# Mutating a minibinder against a glycyl-radical enzyme activating protein

The target is a glycyl-radical enzyme activating protein from Candidatus Hydrogenedentes.

Target sequence, possibly one domain of the protein: MLTPATPWSEPPGGGADTPSGVVFDIQRMCVHDGPGIRTVVFLKGCPLRCAWCHNPEGMDPRPQLLYHAAACVQCGKCAEVCPEGAHLFDSETGHLLDRSRCRACFACVDACCAGALTRAGRTMTVAEVMAEALRDKPFYDATGGGITLSGGEPLAQPEFARALLAAARGAGVHTCVETSCAVPWAVLQGVLPVTDLFLADLKETDPALHKHHTGRGNRRILANLRALDRAGAALVLRCPLVPGATLRDDHLAAVAALVKSLNRPPEVHIMAYHPGGLAKREKIGGAPPSPPPPGKPMNWQEAEAAAERLRRLGVGRVRAV

Starting minibinder: MEEKVRERVYKIFKEEDDGYEDDDFYELLERLVEKNTEIFKNLTDEQIKEFYRFAKEQHKKRR

Structure prediction before any mutation:
């Protein structure tokens, strides 16, 4: 066999094809998405429609055109190359993107010299993702870091996610998955052998409010959290704290009760709300959330007060992040 | 305890600084190190320099 060029050791000329997936971002040198320094790989597709989503470009499984109007220099080259006439330039109103005409060919992205038009989503192989991630392996080794799958819901592409986690693990890289758990149990079960740590979301404890805020109830999510616990998975429970939605005493009490009921109570991270998703929603188009989430970041003191409340309720390991 | 790690990291950042004058960048960087001091404890000096260069380039892109 040829000398392996990669840690996942897929032999050239004789191996099975490596799965591909739709990736919308790869962020290097992250310190907030699991232990140590990590590379975070953001996958397209999500079963939820959270009003507060920080990565709304992850909801649609398809590649999407992003338009940042403030960066546009009004050169008109996008209109020259668009075969569908989606880019209109009016002397009084400027550049208008008619998304109903857009067929997502991305020719306008290539033509835009100002970077006002970009794309969210590319098909990538496991080998391509791993080539990027392994560049930072010395940082992982020094810090206990690795790769984190995130996005929308990375397990919405279950074969790609599993293959990527397996490749990372075969290369000696720690593996994390950020997941809503809003997937069939079989999908979570399938990645258990290749996942070192689950960063599992608990977005809302009231089933009716969960459906209101995210589009789905939470019964499957809660069942999956308990099943991960029973399977002995390493967990961090991530609880988004959003003023006007989840910042409530009854929700915090329910979080504490759930955590204390688990065989191996996880560390809890209170995820302080940040409005970064609102700007991204504007760039992707479509209807804004109704009601809109807050326009300002959550006050740090409020996030720390919620963490302290959970400690008083008997949650042994909790912090605001 | 962690003050020695932060002092080492800030000294290396200052040595790597090329006159980039952006108070927002330095404030963000100090907060990041303060919250994540243990991560920096295990980095070599050259890794800390590489992290600084990366963070500076990312900050310039956001402007």
């Amino acid at each position: 066999m040829l000398t392996p060029a990669t840690p996942w050791s897929e032999p050239p000329g004789g191996g099975a094809d490596t799965p591909s997936g739709v990736v919308f971002d790869i962020q290097r040198m992250c310190v907030h998405d699991g232990p140590g320094i990590r590379t975070v790989v953001f996958l397209k597709g999500c079963p939820l429609r959270c009003a507060w989503c920080h990565n709304p470009e992850g909801m649609d499984p398809r590649p999407q055109l992003l338009y940042h109007a403030a960066a546009c220099v009004q050169c008109g080259k996008c209109a020259e190359v668009c075969p569908e006439g989606a880019h209109l330039f009016d002397s009084e109103t400027g550049h208008l993107l008619d998304r109903s005409r857009c067929r997502a060919c991305f020719a306008c992205v290539d033509a835009c010299c100002a970077g006002a038009l970009t794309r969210a989503g590319r098909t990538m192989t496991v080998a391509e993702v791993m080539a990027e991630a392994l560049r930072d392996k010395p940082f992982y080794d020094a810090t206990g870091g690795g790769i984190t799958l995130s996005g929308g819901e990375p397990l919405a592409q279950p074969e790609f996610a599993r293959a990527l986690l397996a490749a990372a693990r075969g290369a000696g890289v720690h593996t994390c998955v950020e997941t809503s758990c809003a997937v069939p149990w079989a999908v979570l079960q399938g990645v258990l052998p290749v996942t070192d740590l689950f960063l599992a979301d608990l977005k809302e404890t009231d089933p009716a409010l969960h459906k209101h805020h995210t589009g789905r109830g939470n019964r499957r999510i809660l069942a999956n959290l308990r099943a991960l616990d029973r399977a002995g998975a390493a967990l961090v429970l991530r609880c988004p704290l959003v003023p006007g939605a989840t910042l409530r005493d009854d929700h915090l009490a329910a979080v504490a009760a759930l955590v204390k009921s688990l065989n191996r109570p996880p560390e809890v991270h209170i995820m302080a709300y940040h409005p970064g998703g609102l700007a991204k929603r504007e760039k992707i188009g479509g209807a804004p959330p109704s009601p809109p989430p807050p326009g300002k970041p959550m006050n740090w003191q409020e996030a720390e007060a919620a963490a302290e409340r959970l400690r008083r309720l008997g949650v042994g390991r909790v912090r605001a992040v | 305890m962690e003050e020695k790690v932060r002092e080492r990291v800030y000294k290396i950042f200052k040595e790597e600084d090329d006159g980039y004058e952006d108070d927002d960048f330095y404030e963000l960087l100090e907060r990041l190190v303060e919250k994540n001091t243990e991560i920096f404890k295990n980095l070599t000096d050259e890794q800390i320099k590489e992290f600084y260069r990366f963070a500076k380039e990312q900050h310039k892109k956001r402007r």

All structures here are computed, and each outcome comes from comparing predicted interfaces rather than from measurement.

1. N36T/F54L is predicted to weaken binding relative to the starting design, which remains the reference. N36, in the binder's second helix, lies against the target's V31, whereas threonine only grazes V31 and H32. In the third helix, leucine keeps the contacts that F54 makes with the target's R28 and M29. There are changes elsewhere too: the binder's F51 reaches V31, its Q58 gains a hydrogen bond to the R28 backbone, and its E50 moves away from the like charge of the target's D136, but its Q47 loses a hydrogen bond to the backbone of the target's P138. That loss and the looser fit at position 36 may outweigh the gains, though the two mutations cannot be judged separately.

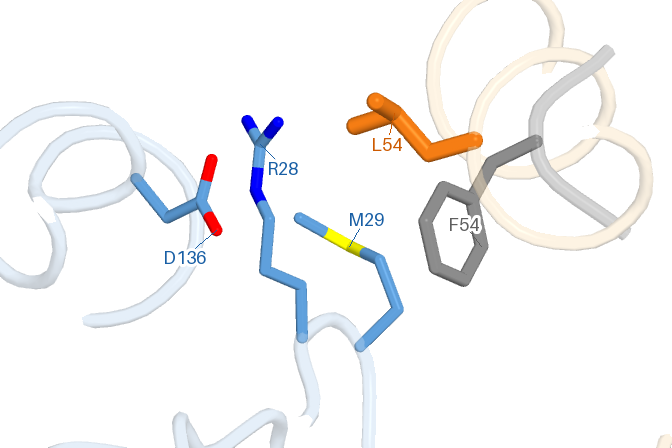
F54L beside target residues R28, M29 and D136, with the old side chain in gray, the new one in orange and the target's residues in blue. These views use one predicted model apiece and draw its polar contacts as dashes; the text follows the consensus of the predictions, so the two can differ.

2. With Q47M/F51Q, predicted affinity decreases sharply. Both positions are in the binder's third helix. Methionine gives up the hydrogen bond from Q47 to the target's P138 backbone, but lies against P138, F139 and A142. Position 51 loses more: phenylalanine rests on the target's M29 and I37, while glutamine hardly reaches those residues or F139. The binder's L32 also comes off the target's V31, and a new salt bridge from the binder's E50 to the target's R28 does not make up the difference. The likeliest cause is the exchange of an aromatic ring for a polar amide on a hydrophobic patch.

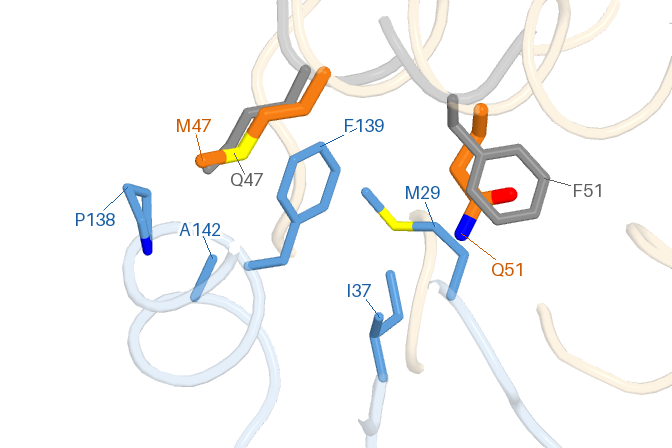
Q47M/F51Q with the target's M29, I37, P138, F139 and A142.

3. L32F/Q47Y/E50N/F54L is much less likely to bind, by the model. The variant has no reliable placement on the target, so we can reason only from the old contacts. In the reference, L32 touches the target's V31, Q47 and E50 both lie on its F139, and F54 covers its R28 and M29. Larger rings at 32 and 47 might crowd the interface, while shorter or smaller side chains at 50 and 54 might leave gaps. Any benefit from removing the charge near the target's D136 is hidden among these changes.

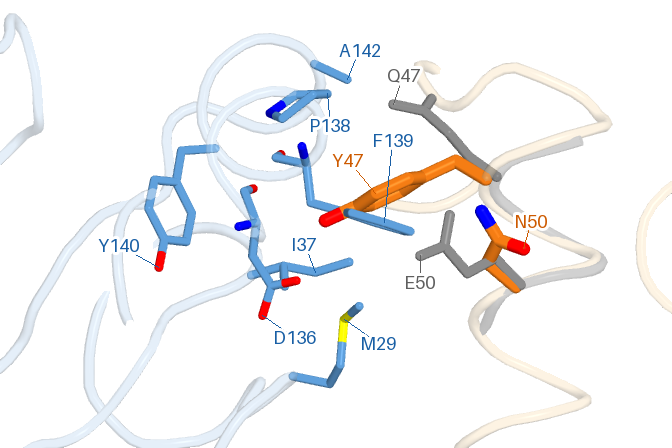
Q47Y/E50N overlaid on the reference pose, near target residues M29, I37, D136, P138 and F139.

4. N36Y/I39S/L43Q/F54L is computed to be strongly unfavorable, and its binding mode is uncertain. I39, in the binder's second helix, normally sits among the target's V31, G36, I37 and T143. L43, in the following loop, continues that contact across I37, F139 and T143. Serine and glutamine put polar groups into this largely nonpolar junction, which plausibly accounts for much of the loss. The bulky tyrosine at 36, by the target's V31, and the smaller side chain at 54 may contribute too.

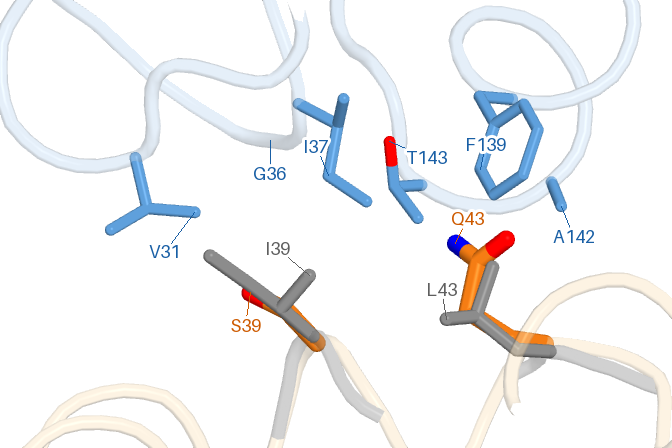
I39S/L43Q superimposed on the reference pose, with the target's V31, G36, I37, F139 and T143.

5. L32A/K35L/N42H/Q47R is expected to be a far weaker binder, and the model cannot settle on a complex. In the reference, the second-helix residues K35 and N42 merely brush the target's W300 and A142, respectively, so they have little contact to lose. The other mutations look more consequential. Alanine removes most of the side chain with which L32 meets the target's V31, and arginine brings a long, charged group to the nonpolar rings of the target's P138 and F139.

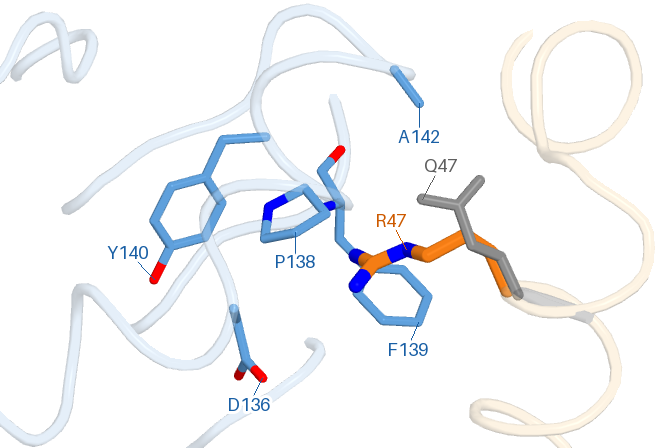
Q47R placed on the reference pose, near target residues D136, P138, F139 and A142.

6. D17A/F51Y is predicted to strengthen binding, and it becomes the reference. Tyrosine preserves the packing of F51 against the target's M29 and I37, extends it to F139, and adds a hydrogen bond to the M29 backbone. This suits a hydrophobic patch with an accessible stretch of main chain: the ring covers the side chains, and the hydroxyl offers a polar partner. The binder's E50 also no longer sits close to the target's D136. Position 17, in the first helix, makes no persistent target contact as either residue. F51Y is therefore the more natural explanation, although an indirect effect of D17A is possible.

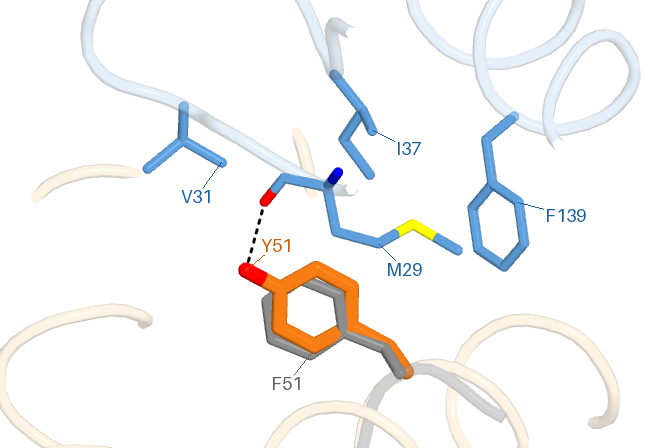
F51Y among the target's M29, V31, I37 and F139.

7. L43Q/Y51P lowers predicted affinity drastically, leaving no dependable model of the complex. Proline removes both the ring and the hydroxyl with which Y51 engages the target's M29, and it is likely to distort the binder's third helix as well. Glutamine at 43 again puts an amide where leucine lies against the target's I37, F139 and T143. Since L43 and Y51 both cover I37 and F139, this pair probably undermines the same patch twice.

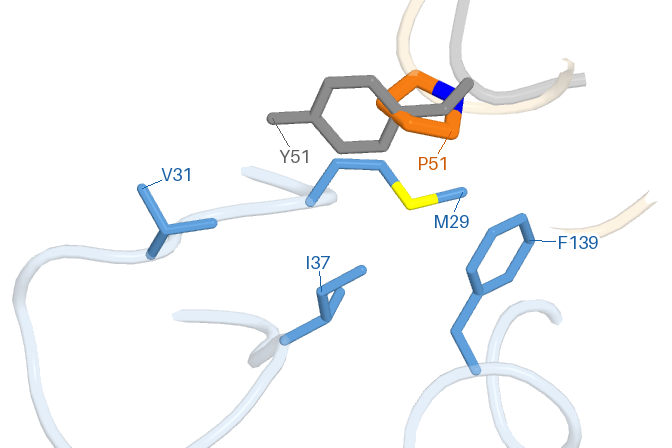
Y51P overlaid on the reference pose, with target residues M29, V31, I37 and F139.

8. E27R/N42K/Q47L/H59Y is more likely to bind, by the model, and all four mutations pass into the new reference alongside D17A/F51Y. Leucine at 47 trades the hydrogen bond to the target's P138 backbone for packing against P138, while staying on F139. An aliphatic side chain suits those two rings, and the hydrogen bond is evidently dispensable in this setting. At 42, asparagine only skims the target's A142, whereas the longer lysine rests on T143. Positions 27 and 59, in the second and third helices, have no regular target contact before or after. The predicted gain comes even though the binder's E50 is back near the target's D136. Better packing at 42 and 47 is a reasonable explanation, but neither is tested alone.

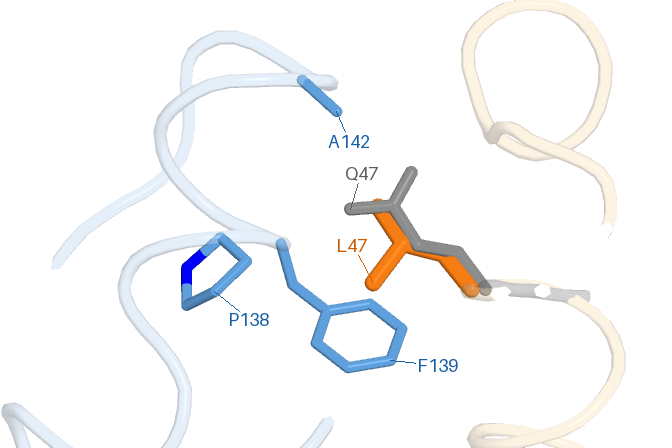
Q47L next to the target's P138, F139 and A142.

9. E21I/K41A leaves predicted affinity essentially unchanged, and the reference is retained. E21 is in a binder loop and K41 in the second helix, and neither they nor their replacements make lasting contact with the target. Exchanging two charged residues for nonpolar ones seems to achieve little when the new side chains have no target surface to cover.

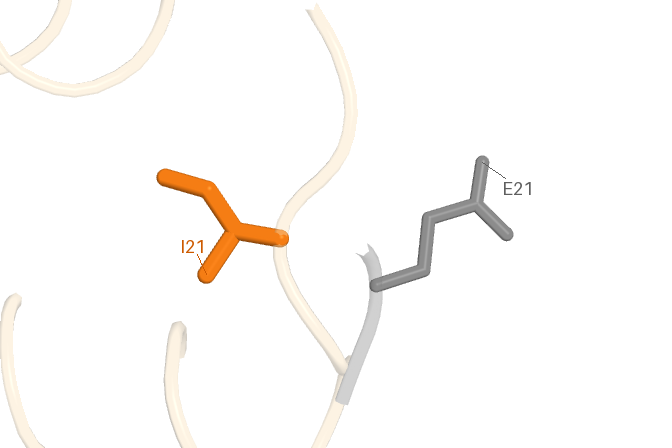
E21I, with no target residue near enough to be drawn.

10. L47I/F54Y is predicted to weaken binding severely, with no trustworthy pose, although both mutations are chemically conservative. Isoleucine branches closer to the backbone than leucine and may fit less well on the target's P138 and F139. Tyrosine adds a hydroxyl to the ring that lies on the target's R28 and M29, where it may lack room or a partner. We cannot tell which is responsible, but the phenylalanine-to-tyrosine change that accompanies a gain at 51 should not be assumed to work at 54.

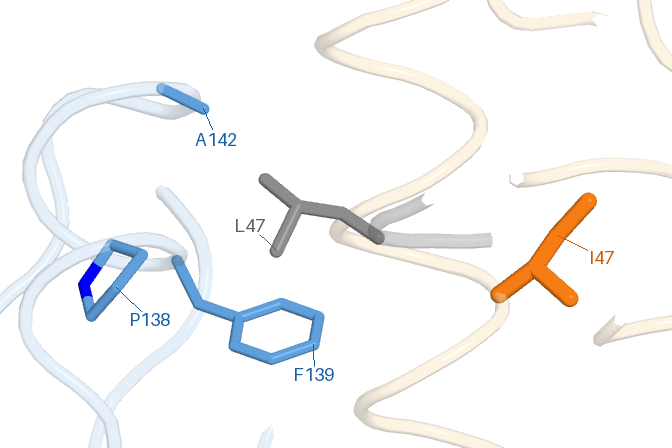
L47I superimposed on the reference pose, beside target residues P138, F139 and A142.

11. D18G/A55Q is computed to be highly unfavorable, and the binder's position on the target becomes uncertain. Neither D18, in a loop, nor A55, in the third helix, consistently touches the target in the reference, so the contacts do not explain this result. Glycine could loosen the loop, or glutamine could be too large for the space that alanine occupies within the binder.

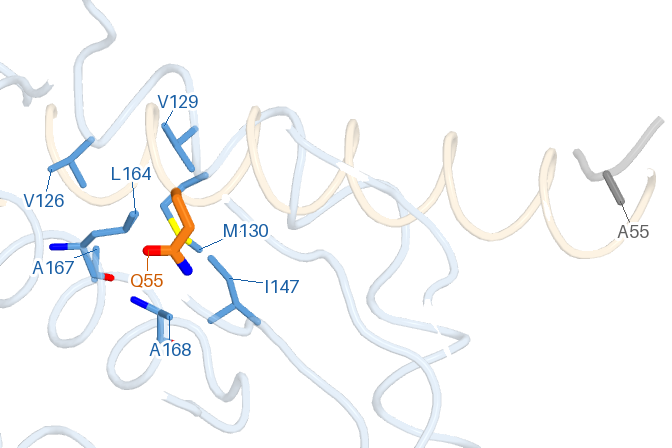
A55Q overlaid on the reference pose, with target residues including V126, V129, M130, I147 and L164.

12. For L32K/L43I/L47F/E50H, predicted affinity falls steeply and no convincing complex emerges. The binder's L32 now only grazes the target's V31, but a lysine there could still disturb the binder's own packing. The other mutations all affect side chains lying on the target's F139. Isoleucine and phenylalanine keep positions 43 and 47 hydrophobic while changing their shape, and histidine replaces the glutamate beside the target's D136 with a ring. Hydrophobicity at 43 and 47 is not enough to preserve the interface in this combination.

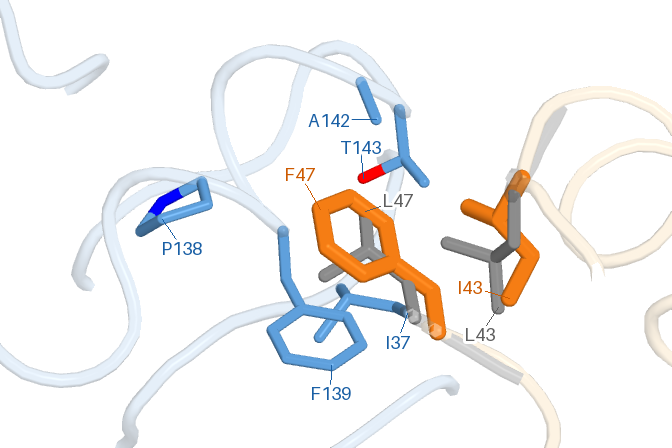
L47F/L43I with the target's I37, P138, F139, A142 and T143.

13. I39V/L43A/L47R/E50I is expected to be a much weaker binder, and it cannot be placed with confidence. Valine and alanine shorten the two binder side chains that together cover the target's I37 and T143, probably leaving a gap. Arginine at 47 puts a charge where leucine meets the target's P138 and F139, as it does in round 5. Isoleucine at 50 removes a possible repulsion with the target's D136, but that does not rescue the variant.

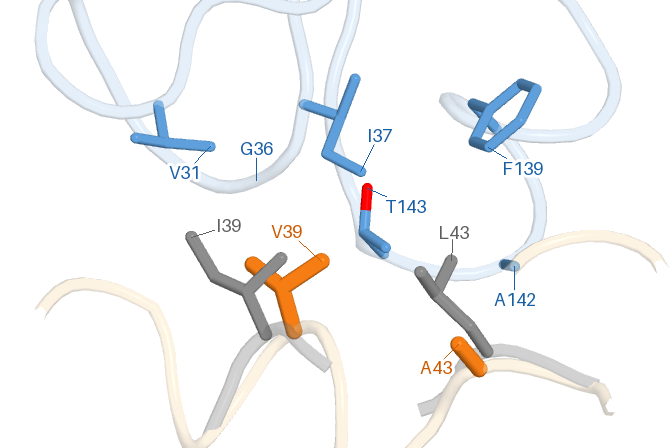
I39V/L43A placed on the reference pose, near target residues V31, G36, I37, F139 and T143.

14. The model makes I39M/K42R/L43A/Y51W far less likely to bind and gives it no secure pose. K42R keeps a long, positive side chain by the target's T143 and looks the mildest change. Methionine replaces the compact, branched I39 with a flexible chain, and alanine gives up most of the bulk of L43. Tryptophan keeps position 51 aromatic, but it is larger and lacks the tyrosine hydroxyl, so it may not reproduce the fit and backbone hydrogen bond at the target's M29.

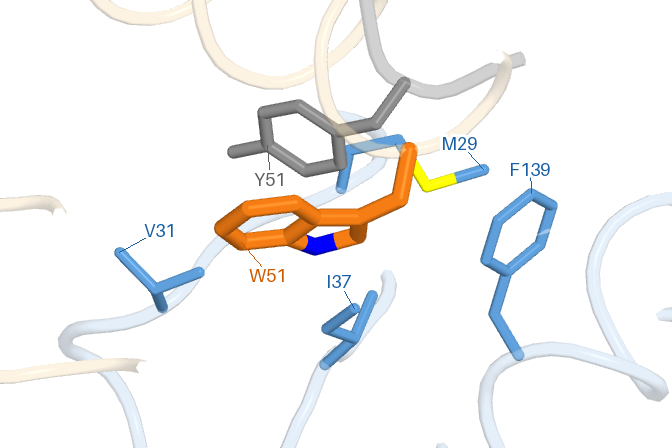
Y51W among target residues M29, V31, I37 and F139.

15. I12L/A55Q brings a large decrease in predicted affinity, with the binding mode unresolved. Like A55, the first-helix residue I12 makes no sustained contact with the target, so lost contacts again offer no explanation. A55Q is the mutation shared with round 11, and here its partner is a conservative one. That raises the suspicion that position 55 needs to stay small, perhaps so that the third helix can sit properly.

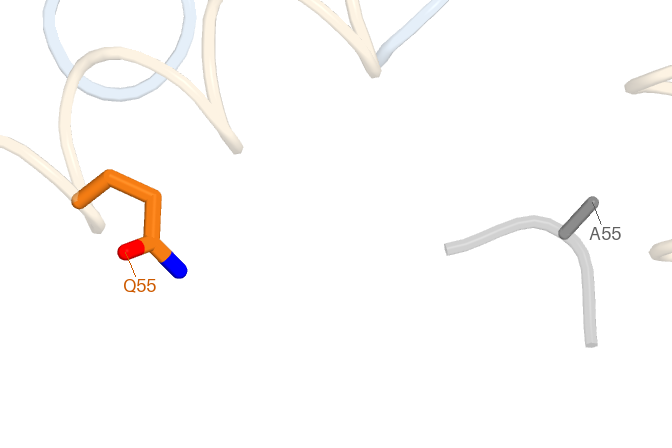
A55Q overlaid on the reference pose, with no target residue within drawing range.

16. E50A/A55Q is also computed to be very unfavorable and yields no reliable complex. Alanine at 50 removes the negative charge near the target's D136, along with most of the side chain that lies on F139. With A55Q present, this says little about E50A itself. A55Q now accompanies a large predicted loss with three different partners, which makes it the probable cause, though it is never tested singly.

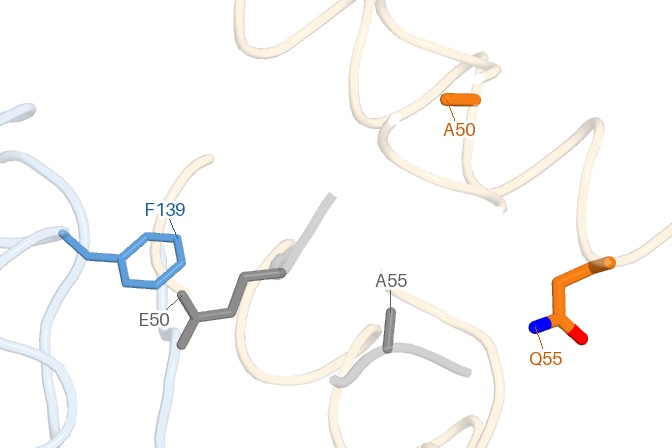
A55Q/E50A superimposed on the reference pose, with the target's F139.

17. L32E/I39M/L47S/E50H is predicted to weaken binding greatly, and its placement is uncertain. Glutamate puts a charge at a hydrophobic binder position near the target's V31, while methionine changes the shape of the side chain wedged among V31, G36, I37 and T143. Serine is small and polar, a poor substitute for leucine on the target's P138 and F139, and histidine at 50 alters another contact with F139. The loss could come from any or all of these.

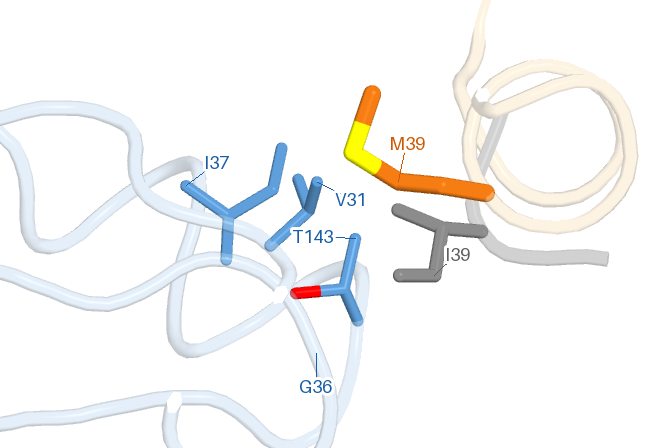
I39M beside the target's V31, G36, I37 and T143.

The best design overall is the reference from round 8, which carries D17A/E27R/N42K/Q47L/F51Y/H59Y. Its interface is confidently modelled, and it is expected to be a stronger binder than the starting design.

Final sequence: MEEKVRERVYKIFKEEADGYEDDDFYRLLERLVEKNTEIFKKLTDELIKEYYRFAKEQYKKRR

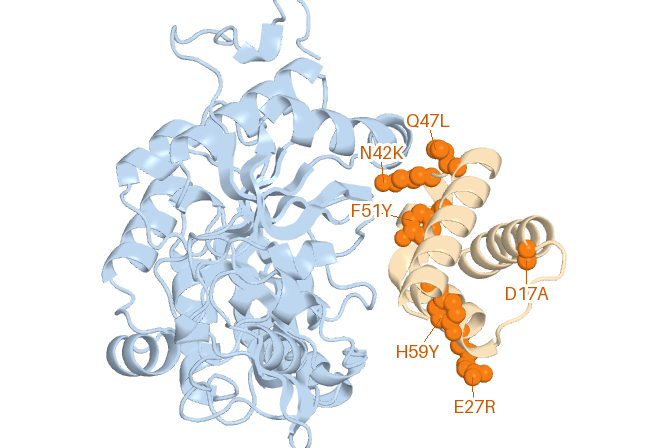
The whole final complex, with the target in pale blue, the binder in pale orange and the side chains that differ from the start as orange spheres.

The predictions favor a binder that closely covers the target's largely nonpolar surface at M29, V31, I37, P138, F139 and T143. The binder's I39, L43 and Y51 carry the center of this interface. Positions 39 and 43 appear to need full-sized aliphatic side chains, with isoleucine and leucine the best seen. Position 51 does best with tyrosine, which combines aromatic packing with a hydrogen bond to the target's M29 backbone. Around them, the predictions favor leucine at 47 on the target's P138 and F139, phenylalanine at 54 on R28 and M29, lysine at 42 on T143, and asparagine at 36 on V31. The binder's E50 is tolerated on F139 despite the nearby D136, and no variant that replaces it does better.

The predictions argue against small or polar residues at binder positions 39 and 43, against losing the ring at 51, against arginine or serine at 47, and against glutamine at 55, even though that position has no steady target contact. Even swaps among hydrophobic residues at the interface deserve caution, and nonpolar substitutions at 21 and 41 offer no computed gain. Because every round combines mutations, these preferences are inferences from the pattern across variants.